Nanobody design against a 3-oxoacyl-(acyl-carrier-protein) synthase

The target was a 3-oxoacyl-(acyl-carrier-protein) synthase from Owenweeksia hongkongensis, possibly a single domain of the full protein.

Target sequence: MTDLNVTSWSKITSVGIWQDGKPVLHFNEDKDASSKLKSAYKELGLSYPKFFKMDGLCKIGLLASELLLDSEVKEKYEDDEIALILSNNHSSLQSDADHVKQYTEGSASPAVFVYTLPNIVIGEICIRHKLLGESNFYIFEDFRSNQLLEQASLLMNTTPTKACLVGWLEYYENTFEAVFFLLEKEGANPATIQLLDTIKDTQY

The site lay where strands meet helices. On the target, strands supplied S8, Q19 and the stretch from K22 to H26, helices supplied K42 to L44, L67, L68, E72 and V73, and loops supplied D20 and D70.

The binder was a nanobody (VHH) of 116 residues, with this starting sequence: EVKLVESGGGLVQPGGSLRLSCAASGSTSRFYIMGWYRQTPGKQRDLVADIPSYGSANYGDSVKGRFTISRDNTKNTVYLQMNSLKPEDTAVYYCYGWLGRNRDYWGQGTQVTVSS

Structure prediction before any mutation:
Amino acid sequence: MTDLNVTSWSKITSVGIWQDGKPVLHFNEDKDASSKLKSAYKELGLSYPKFFKMDGLCKIGLLASELLLDSEVKEKYEDDEIALILSNNHSSLQSDADHVKQYTEGSASPAVFVYTLPNIVIGEICIRHKLLGESNFYIFEDFRSNQLLEQASLLMNTTPTKACLVGWLEYYENTFEAVFFLLEKEGANPATIQLLDTIKDTQY
Amino acid sequence: EVKLVESGGGLVQPGGSLRLSCAASGSTSRFYIMGWYRQTPGKQRDLVADIPSYGSANYGDSVKGRFTISRDNTKNTVYLQMNSLKPEDTAVYYCYGWLGRNRDYWGQGTQVTVSS
């Protein structure tokens, strides 16, 4: 259960970039991942040279978050009111990990362990957008919309959080995927497992 | 202030051709999608065609093969070449632009009338 709404989403794959079901950019299939992401940086009009020092996972995370954390969103919320909840299937040994540990950072809620892993992707996004709120990174075997929604609802109810940027991202060789959702208290599209799974599973 | 300004509408005989143009101003960013919708009285606006900055154009079924959309990204301008016009193409044509998330923009509309 959540009283949250998906007010926008972004999806970046090796074939293109979409936001809210509309195409932002189609990649040239003849280019490698590095060239594709360079073109995305240019077409989105970013002016953030640190981008070129990032690895591929950080690049897709930054691009996906950039589409959602525009000036309107950042003016709407204080720095500690936007939470960042990311998840990944680590392509190495983590693929065997049915054992995702979670814990709650907070004084009163002992029921769930959430590992707050310092991950470069979270750090780069928080630095880019000056986010000072809650941030968590989860390792799942696959996309777990129900667990991500539970964590977003928990933060909304127990911290100053008023919006959540929830994401899934993978980067392996020349293929990549990032699917990010902006969850807010007001909106027209309730944040349901079915909606998140439909967006994640739809091929464009 | 983002503004879309259409031109090129008018009266034409069946079988004729028209070219619509729409220029965008006031945006520092390139529109991710530009396009055309049309509306007849009492009906909702229908997609005629749209085109992303890069990628394939999309067309409404009733105009496929007759209309061609194109854009000039350096001028932030979109065009609609309308050939083999029919009376049922009579409508107000609206330019559309999308800059991401909740930033949809519409022109004022230009009348196209196909009548003998």
């Amino acid at each position: 259960m959540t009283d949250l709404n998906v007010t926008s989403w972004s999806k970046i794959t090796s074939v293109g970039i979409w936001q809210d079901g509309k195409p932002v950019l189609h990649f040239n299939e003849d280019k490698d991942a590095s060239s594709k992401l360079k073109s995305a940086y240019k077409e989105l009009g970013l002016s953030y040279p640190k981008f070129f020092k990032m690895d591929g996972l950080c690049k897709i995370g930054l691009l996906a978050s950039e589409l959602l954390l525009d000036s309107e969103v950042k003016e709407k919320y204080e720095d500690d009111e936007i939470a960042l909840i990311l998840s990944n299937n680590h392509s190495s040994l983590q693929s065997d990990a049915d054992h995702v540990k979670q814990y709650t950072e907070g004084s009163a809620s002992p029921a769930v362990f959430v590992y707050t892993l310092p991950n470069i992707v979270i750090g780069e996004i928080c630095i880019r957008h000056k986010l000072l709120g809650e941030s968590n990174f989860y390792i799942f075997e696959d996309f777990r919309s129900n667990q991500l929604l539970e964590q977003a609802s928990l933060l909304m109810n127990t911290t100053p959080t008023k919006a959540c940027l929830v994401g899934w991202l993978e980067y392996y060789e020349n293929t990549f995927e990032a699917v990010f959702f902006l969850l807010e208290k007001e909106g027209a599209n309730p944040a349901t497992i079915q909606l998140l799974d439909t967006i994640k599973d739809t091929q464009y | 202030e983002v503004k879309l300004v259409e031109s090129g509408g008018g009266l034409v005989q069946p079988g004729g051709s028209l070219r619509l143009s729409c220029a965008a101003s006031g945006s520092t960013s390139r529109f991710y999608i530009m396009g055309w919708y049309r509306q007849t009285p009492g009906k909702q606006r229908d997609l005629v065609a749209d085109i992303p900055s890069y990628g394939s154009a999309n067309y409404g079924d009733s105009v496929k093969g007759r209309f061609t959309i194109s854009r000039d990204n350096t001028k932030n301008t979109v065009y609609l070449q309308m050939n083999s016009l029919k009376p049922e193409d009579t409508a107000v044509y609206y330019c559309y632009g999308w800059l991401g998330r909740n930033r949809d923009y519409w022109g004022q509309g230009t009348q196209v009338t196909v009548s003998s």

Residues are numbered sequentially along each chain, without an antibody numbering scheme. Every structure here was predicted, and every effect was computed from the modelled interface rather than measured.

1. Y54N changed a tyrosine in the binder's CDR2 that lay against target L25 and E43 and hydrogen-bonded to E43. The variant came out ahead in the prediction and became the running best. The asparagine kept the L25 contact but no longer met E43, while binder R101 gained packing against target D70. A smaller polar residue may have fitted this spot more easily than the ring, although the contacts alone did not explain the gain.

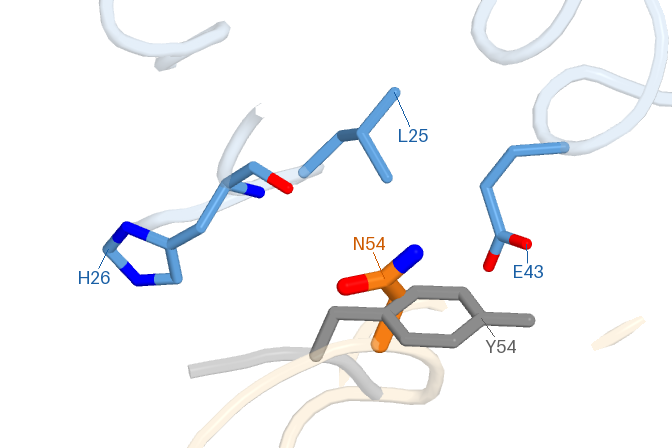
Y54N, with the old side chain in gray, the new one in orange, and target L25, H26 and E43 in blue. The close-ups each come from a single predicted structure, whose polar contacts are dashed; the text goes by what most predictions agree on, which may be fewer bonds.

2. S56E put an acidic side chain in place of a CDR2 serine that had no lasting contact with the target. Predicted binding was essentially unchanged, and the serine stayed. The glutamate only grazed target H26, which suggested that the position was too peripheral for the added length and charge to matter.

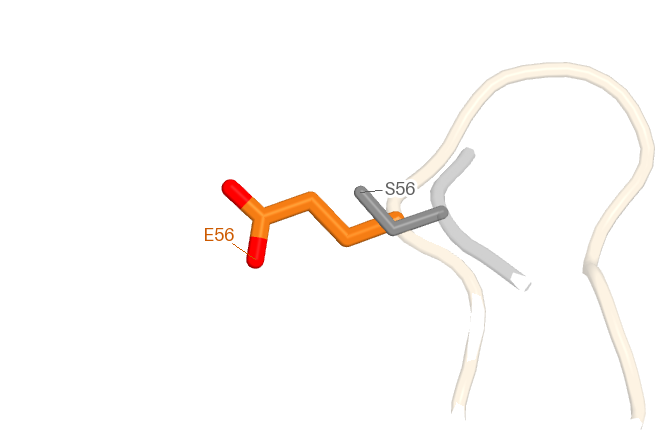
S56E in the binder, with no target residue near enough to be drawn.

3. R101N replaced a CDR3 arginine that rested on target S8 and D70, made a backbone hydrogen bond to Q19, and formed salt bridges with D70 and E72. Predicted binding was sharply reduced, and the change was dropped. The variant could not be placed reliably on the target, so no new contacts could be assigned. Short and neutral, asparagine probably lacked both the reach and the charge to serve this acidic patch.

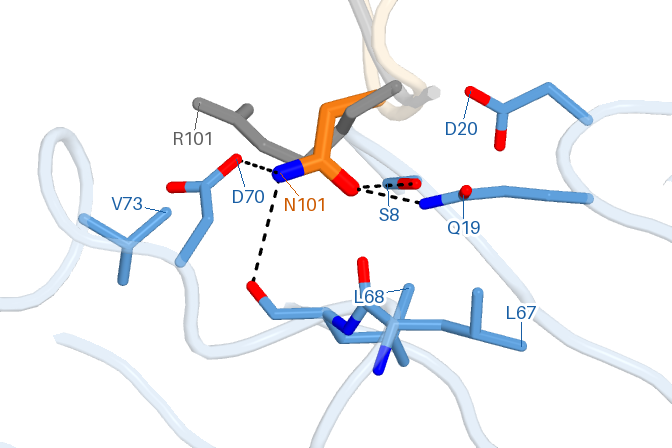
R101N among target S8, Q19, D20, L67, L68, D70 and V73.

4. R30K exchanged one basic residue for another in CDR1, where the arginine formed a salt bridge with target E43. The variant was about level with the running best in silico and was not carried forward. Lysine made the same salt bridge, though binder R101 lost its packing against target D70. Either positive side chain appeared adequate for pairing with E43.

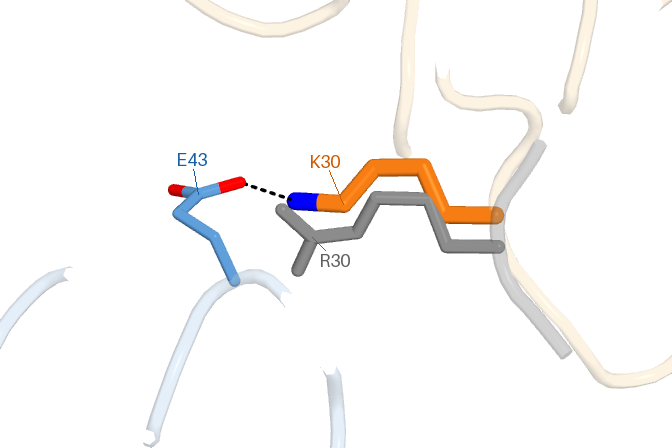
R30K beside target E43.

5. P52L changed a CDR2 proline that, in the running best, made no consistent contact with the target. The change was expected to enhance affinity and was kept alongside Y54N. Leucine settled against target P23 and H26. Its longer nonpolar side chain probably spanned a gap to the strand and covered the two rings, which proline could not do steadily.

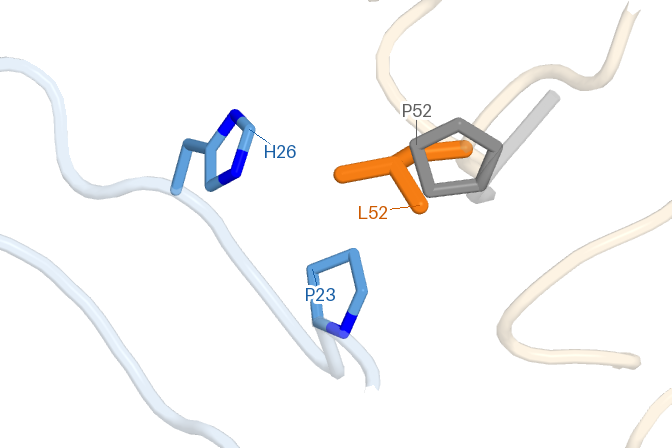
P52L with target P23 and H26.

6. I33F introduced an aromatic ring at a CDR1 position where isoleucine sat against target P23. This variant underperformed in silico, so isoleucine was retained. Phenylalanine leaned on target K22 instead of P23, and the salt bridge between binder D104 and K22 disappeared. The larger ring may have fitted poorly over the proline and disturbed the neighbouring lysine.

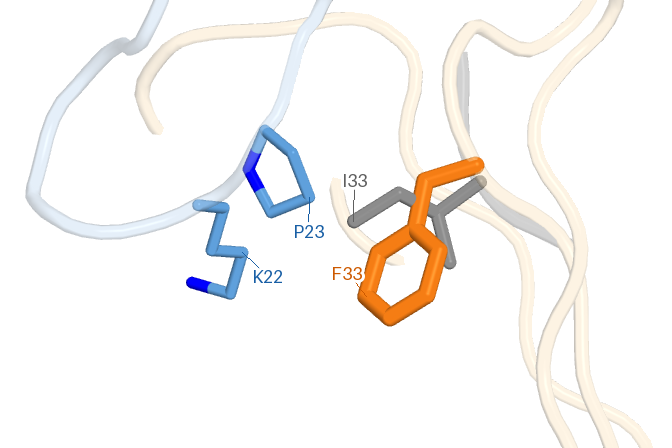
I33F next to target K22 and P23.

7. S53G removed the side chain of a CDR2 serine that hydrogen-bonded to target E43. Predicted binding was improved, and the change joined Y54N and P52L in the running best. Glycine made only glancing contact with E43, so the gain had no evident source in its own contacts. One possibility was that its small size and backbone freedom let the loop sit more comfortably against the target.

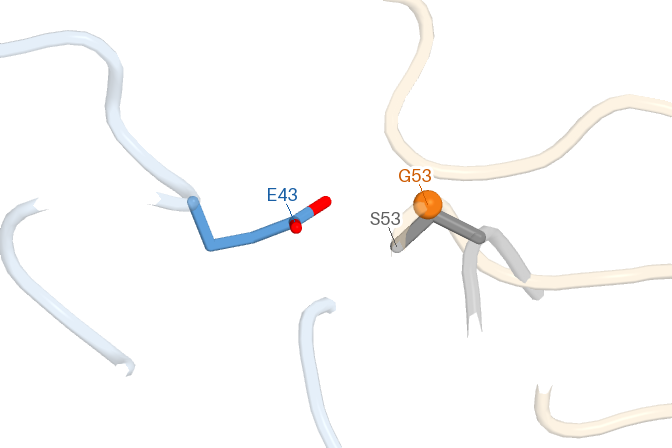
S53G and the nearby target residue E43.

8. L52Q placed a polar amide where the CDR2 leucine now touched target P23, L25 and H26. It came out behind in the prediction, and leucine stayed. Glutamine still lay against P23 and made a hydrogen bond to H26, but it no longer packed against L25 or H26. Nonpolar coverage of this strand seemed to be worth more than the hydrogen bond, perhaps because an amide must give up bonds to water as it enters an interface.

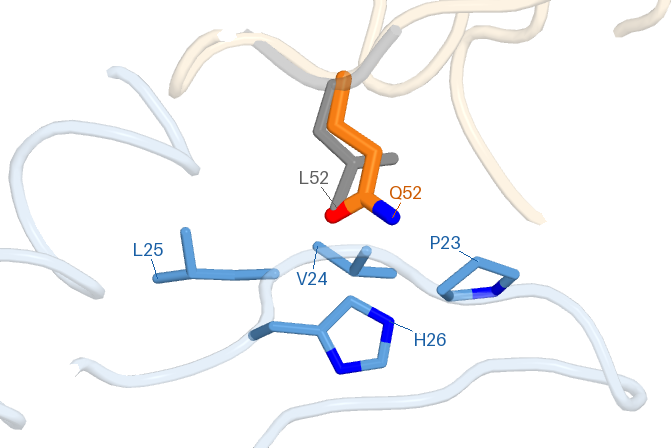
L52Q alongside target P23, V24, L25 and H26.

9. W98D substituted a small acidic residue for the CDR3 tryptophan that lay across target Q19, K22 and V24. The variant fell far behind in the prediction and was set aside. Its modelled placement was too uncertain for contacts to be read. The likely cause was the loss of a broad ring surface, for which a negative charge near K22 was apparently no substitute.

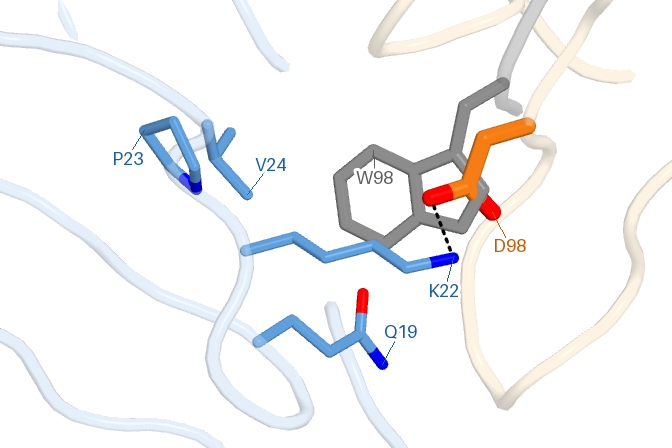
W98D with target Q19, K22, P23 and V24.

10. W98K gave the same position a long basic side chain, again in place of the ring covering target Q19, K22 and V24. The change was expected to reduce affinity greatly and was not kept. Lysine reached Q19 and V24 but not K22. Binder Y96 gained packing against target K22, and binder R101 touched target L68 and hydrogen-bonded to its backbone. However, binder Y32 lost target E43 and L67, and binder L52 lost target P23. A narrow chain probably could not fill the ring's space, and its charge may have been unwelcome beside the target lysine.

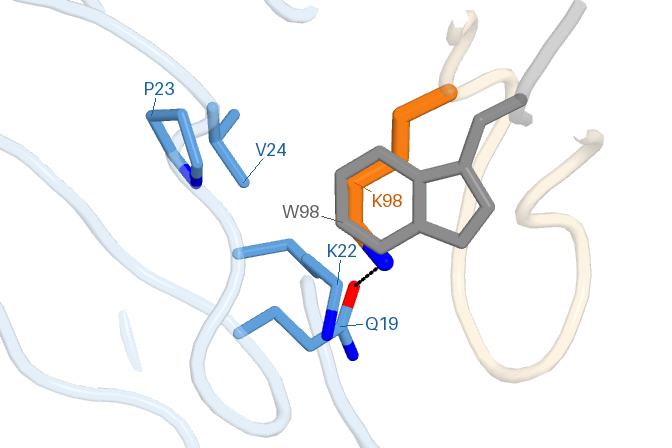
W98K near target Q19, K22, P23 and V24.

11. W98Y swapped the tryptophan resting on target Q19, K22 and V24 for a tyrosine. Predicted binding stayed about the same, and the running best kept tryptophan. Tyrosine lay against Q19 and K22 and hydrogen-bonded to target D20 and the Q19 backbone. Elsewhere, binder R30 and N54 gained hydrogen bonds with target E43, and binder I33 reached target K22. Binder Y32 lost target E43 and L44, and binder L52 lost target L25. An aromatic ring seemed to preserve the main role of the position, with the other gains and losses roughly cancelling.

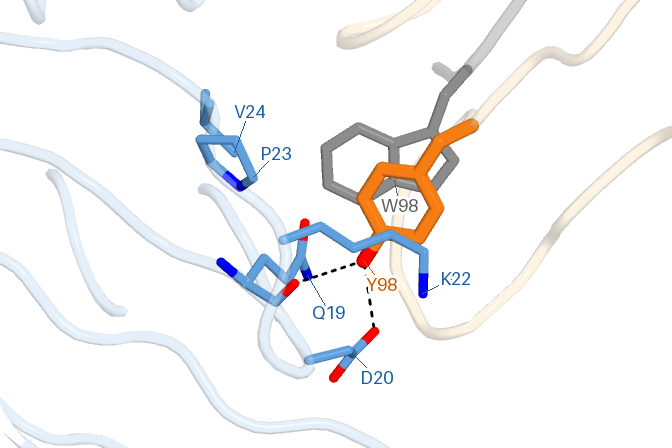
W98Y with target Q19, D20, K22, P23 and V24.

12. W98Q put a neutral amide in place of the tryptophan that spanned target Q19, K22 and V24. The variant underperformed by a wide margin in silico and was discarded. Glutamine held only V24. As with lysine, binder Y32 lost target E43 and L67, and binder L52 lost target P23. New contacts joined binder R30 to the target E43 backbone, binder I33 to target V24, and binder D50 to target H26. Since acidic, basic and neutral replacements all fared badly while tyrosine held level, the missing ring was a likelier explanation than charge alone.

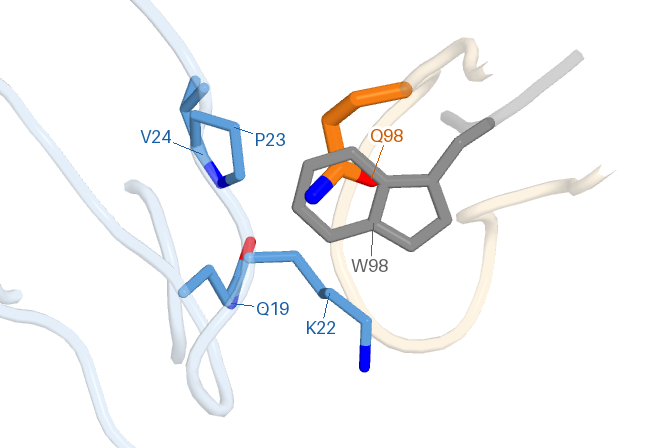
W98Q beside target Q19, K22, P23 and V24.

13. I33G took away the CDR1 side chain that touched target P23. Predicted binding was reduced, leaving the running best as it was. Glycine had no stable contact with the target. Binder W98 left target Q19 and V24 for P23, packing against it and hydrogen-bonding to its backbone. Binder Y96 gained packing against target K22, and binder Y32 lost target E43. Taken with I33F, this suggested that isoleucine was a well-sized spacer that helped keep its neighbours in position.

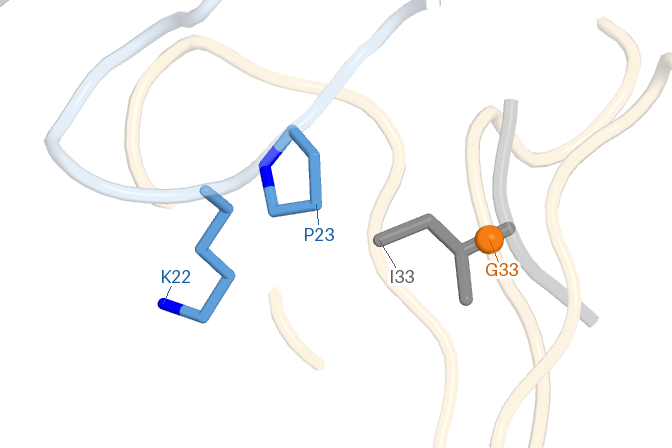
I33G with target K22 and P23.

14. G53W introduced a tryptophan where the CDR2 glycine just brushed target E43. The prediction put this variant behind the running best, and glycine was retained. The ring lay against E43, but binder R30 lost its salt bridge to that residue, instead touching target L44 and hydrogen-bonding to the backbone of target K42. Binder Y32 also lost E43. The added bulk probably displaced contacts more useful than the one it made.

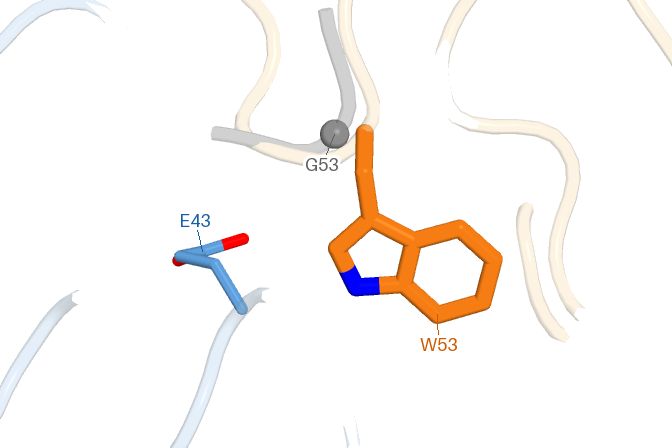
G53W next to target E43.

15. D104L replaced the CDR3 aspartate that formed a salt bridge with target K22. The change was expected to reduce affinity and was not adopted. Leucine found no lasting partner on the target, and the hydrogen bond from binder Y96 to K22 was lost as well. Besides pairing with the lysine's charge, the aspartate may have held it where Y96 could reach it.

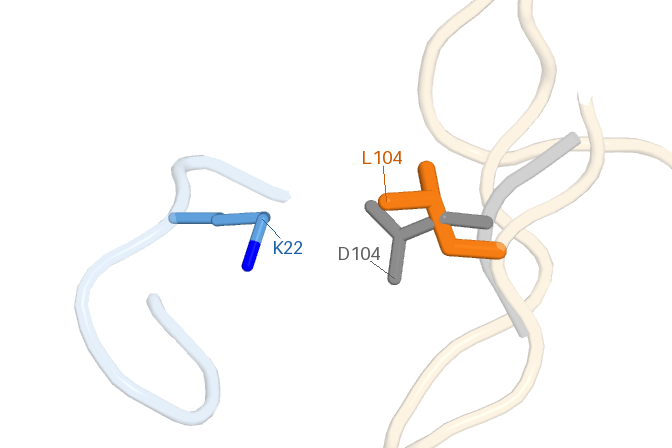
D104L beside target K22.

The best design overall carried P52L, S53G and Y54N, all in CDR2. It came out far ahead of the starting design in the prediction, and its interface was modelled with confidence.

Final sequence: EVKLVESGGGLVQPGGSLRLSCAASGSTSRFYIMGWYRQTPGKQRDLVADILGNGSANYGDSVKGRFTISRDNTKNTVYLQMNSLKPEDTAVYYCYGWLGRNRDYWGQGTQVTVSS

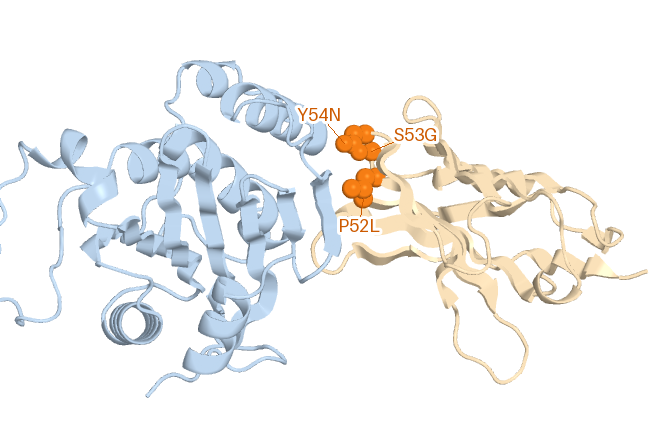
The whole final complex, with the target in pale blue, the binder in pale orange, and the side chains that differ from the start as orange spheres.

The predictions favored a binder that covered the target's Q19 to H26 stretch and matched the charges in and around it. The largest losses came at two CDR3 positions. Binder position 98 needed an aromatic ring, tryptophan or tyrosine, over target Q19 and K22, and position 101 did far better with arginine than asparagine at target D70 and E72. Aspartate at binder position 104 was favored over leucine opposite target K22, while either arginine or lysine at position 30 paired with target E43. Binder Y32, Y96 and R103 also contacted the target in the final model, but were never varied.

Elsewhere on the binder, the predictions favored leucine at 52 against target P23, L25 and H26, isoleucine at 33 against target P23, glycine at 53, and asparagine over tyrosine at 54. They argued against losing the ring at 98, removing the charge at 101 or 104, placing a polar amide at 52, adding bulk at 53, and making position 33 much larger or smaller.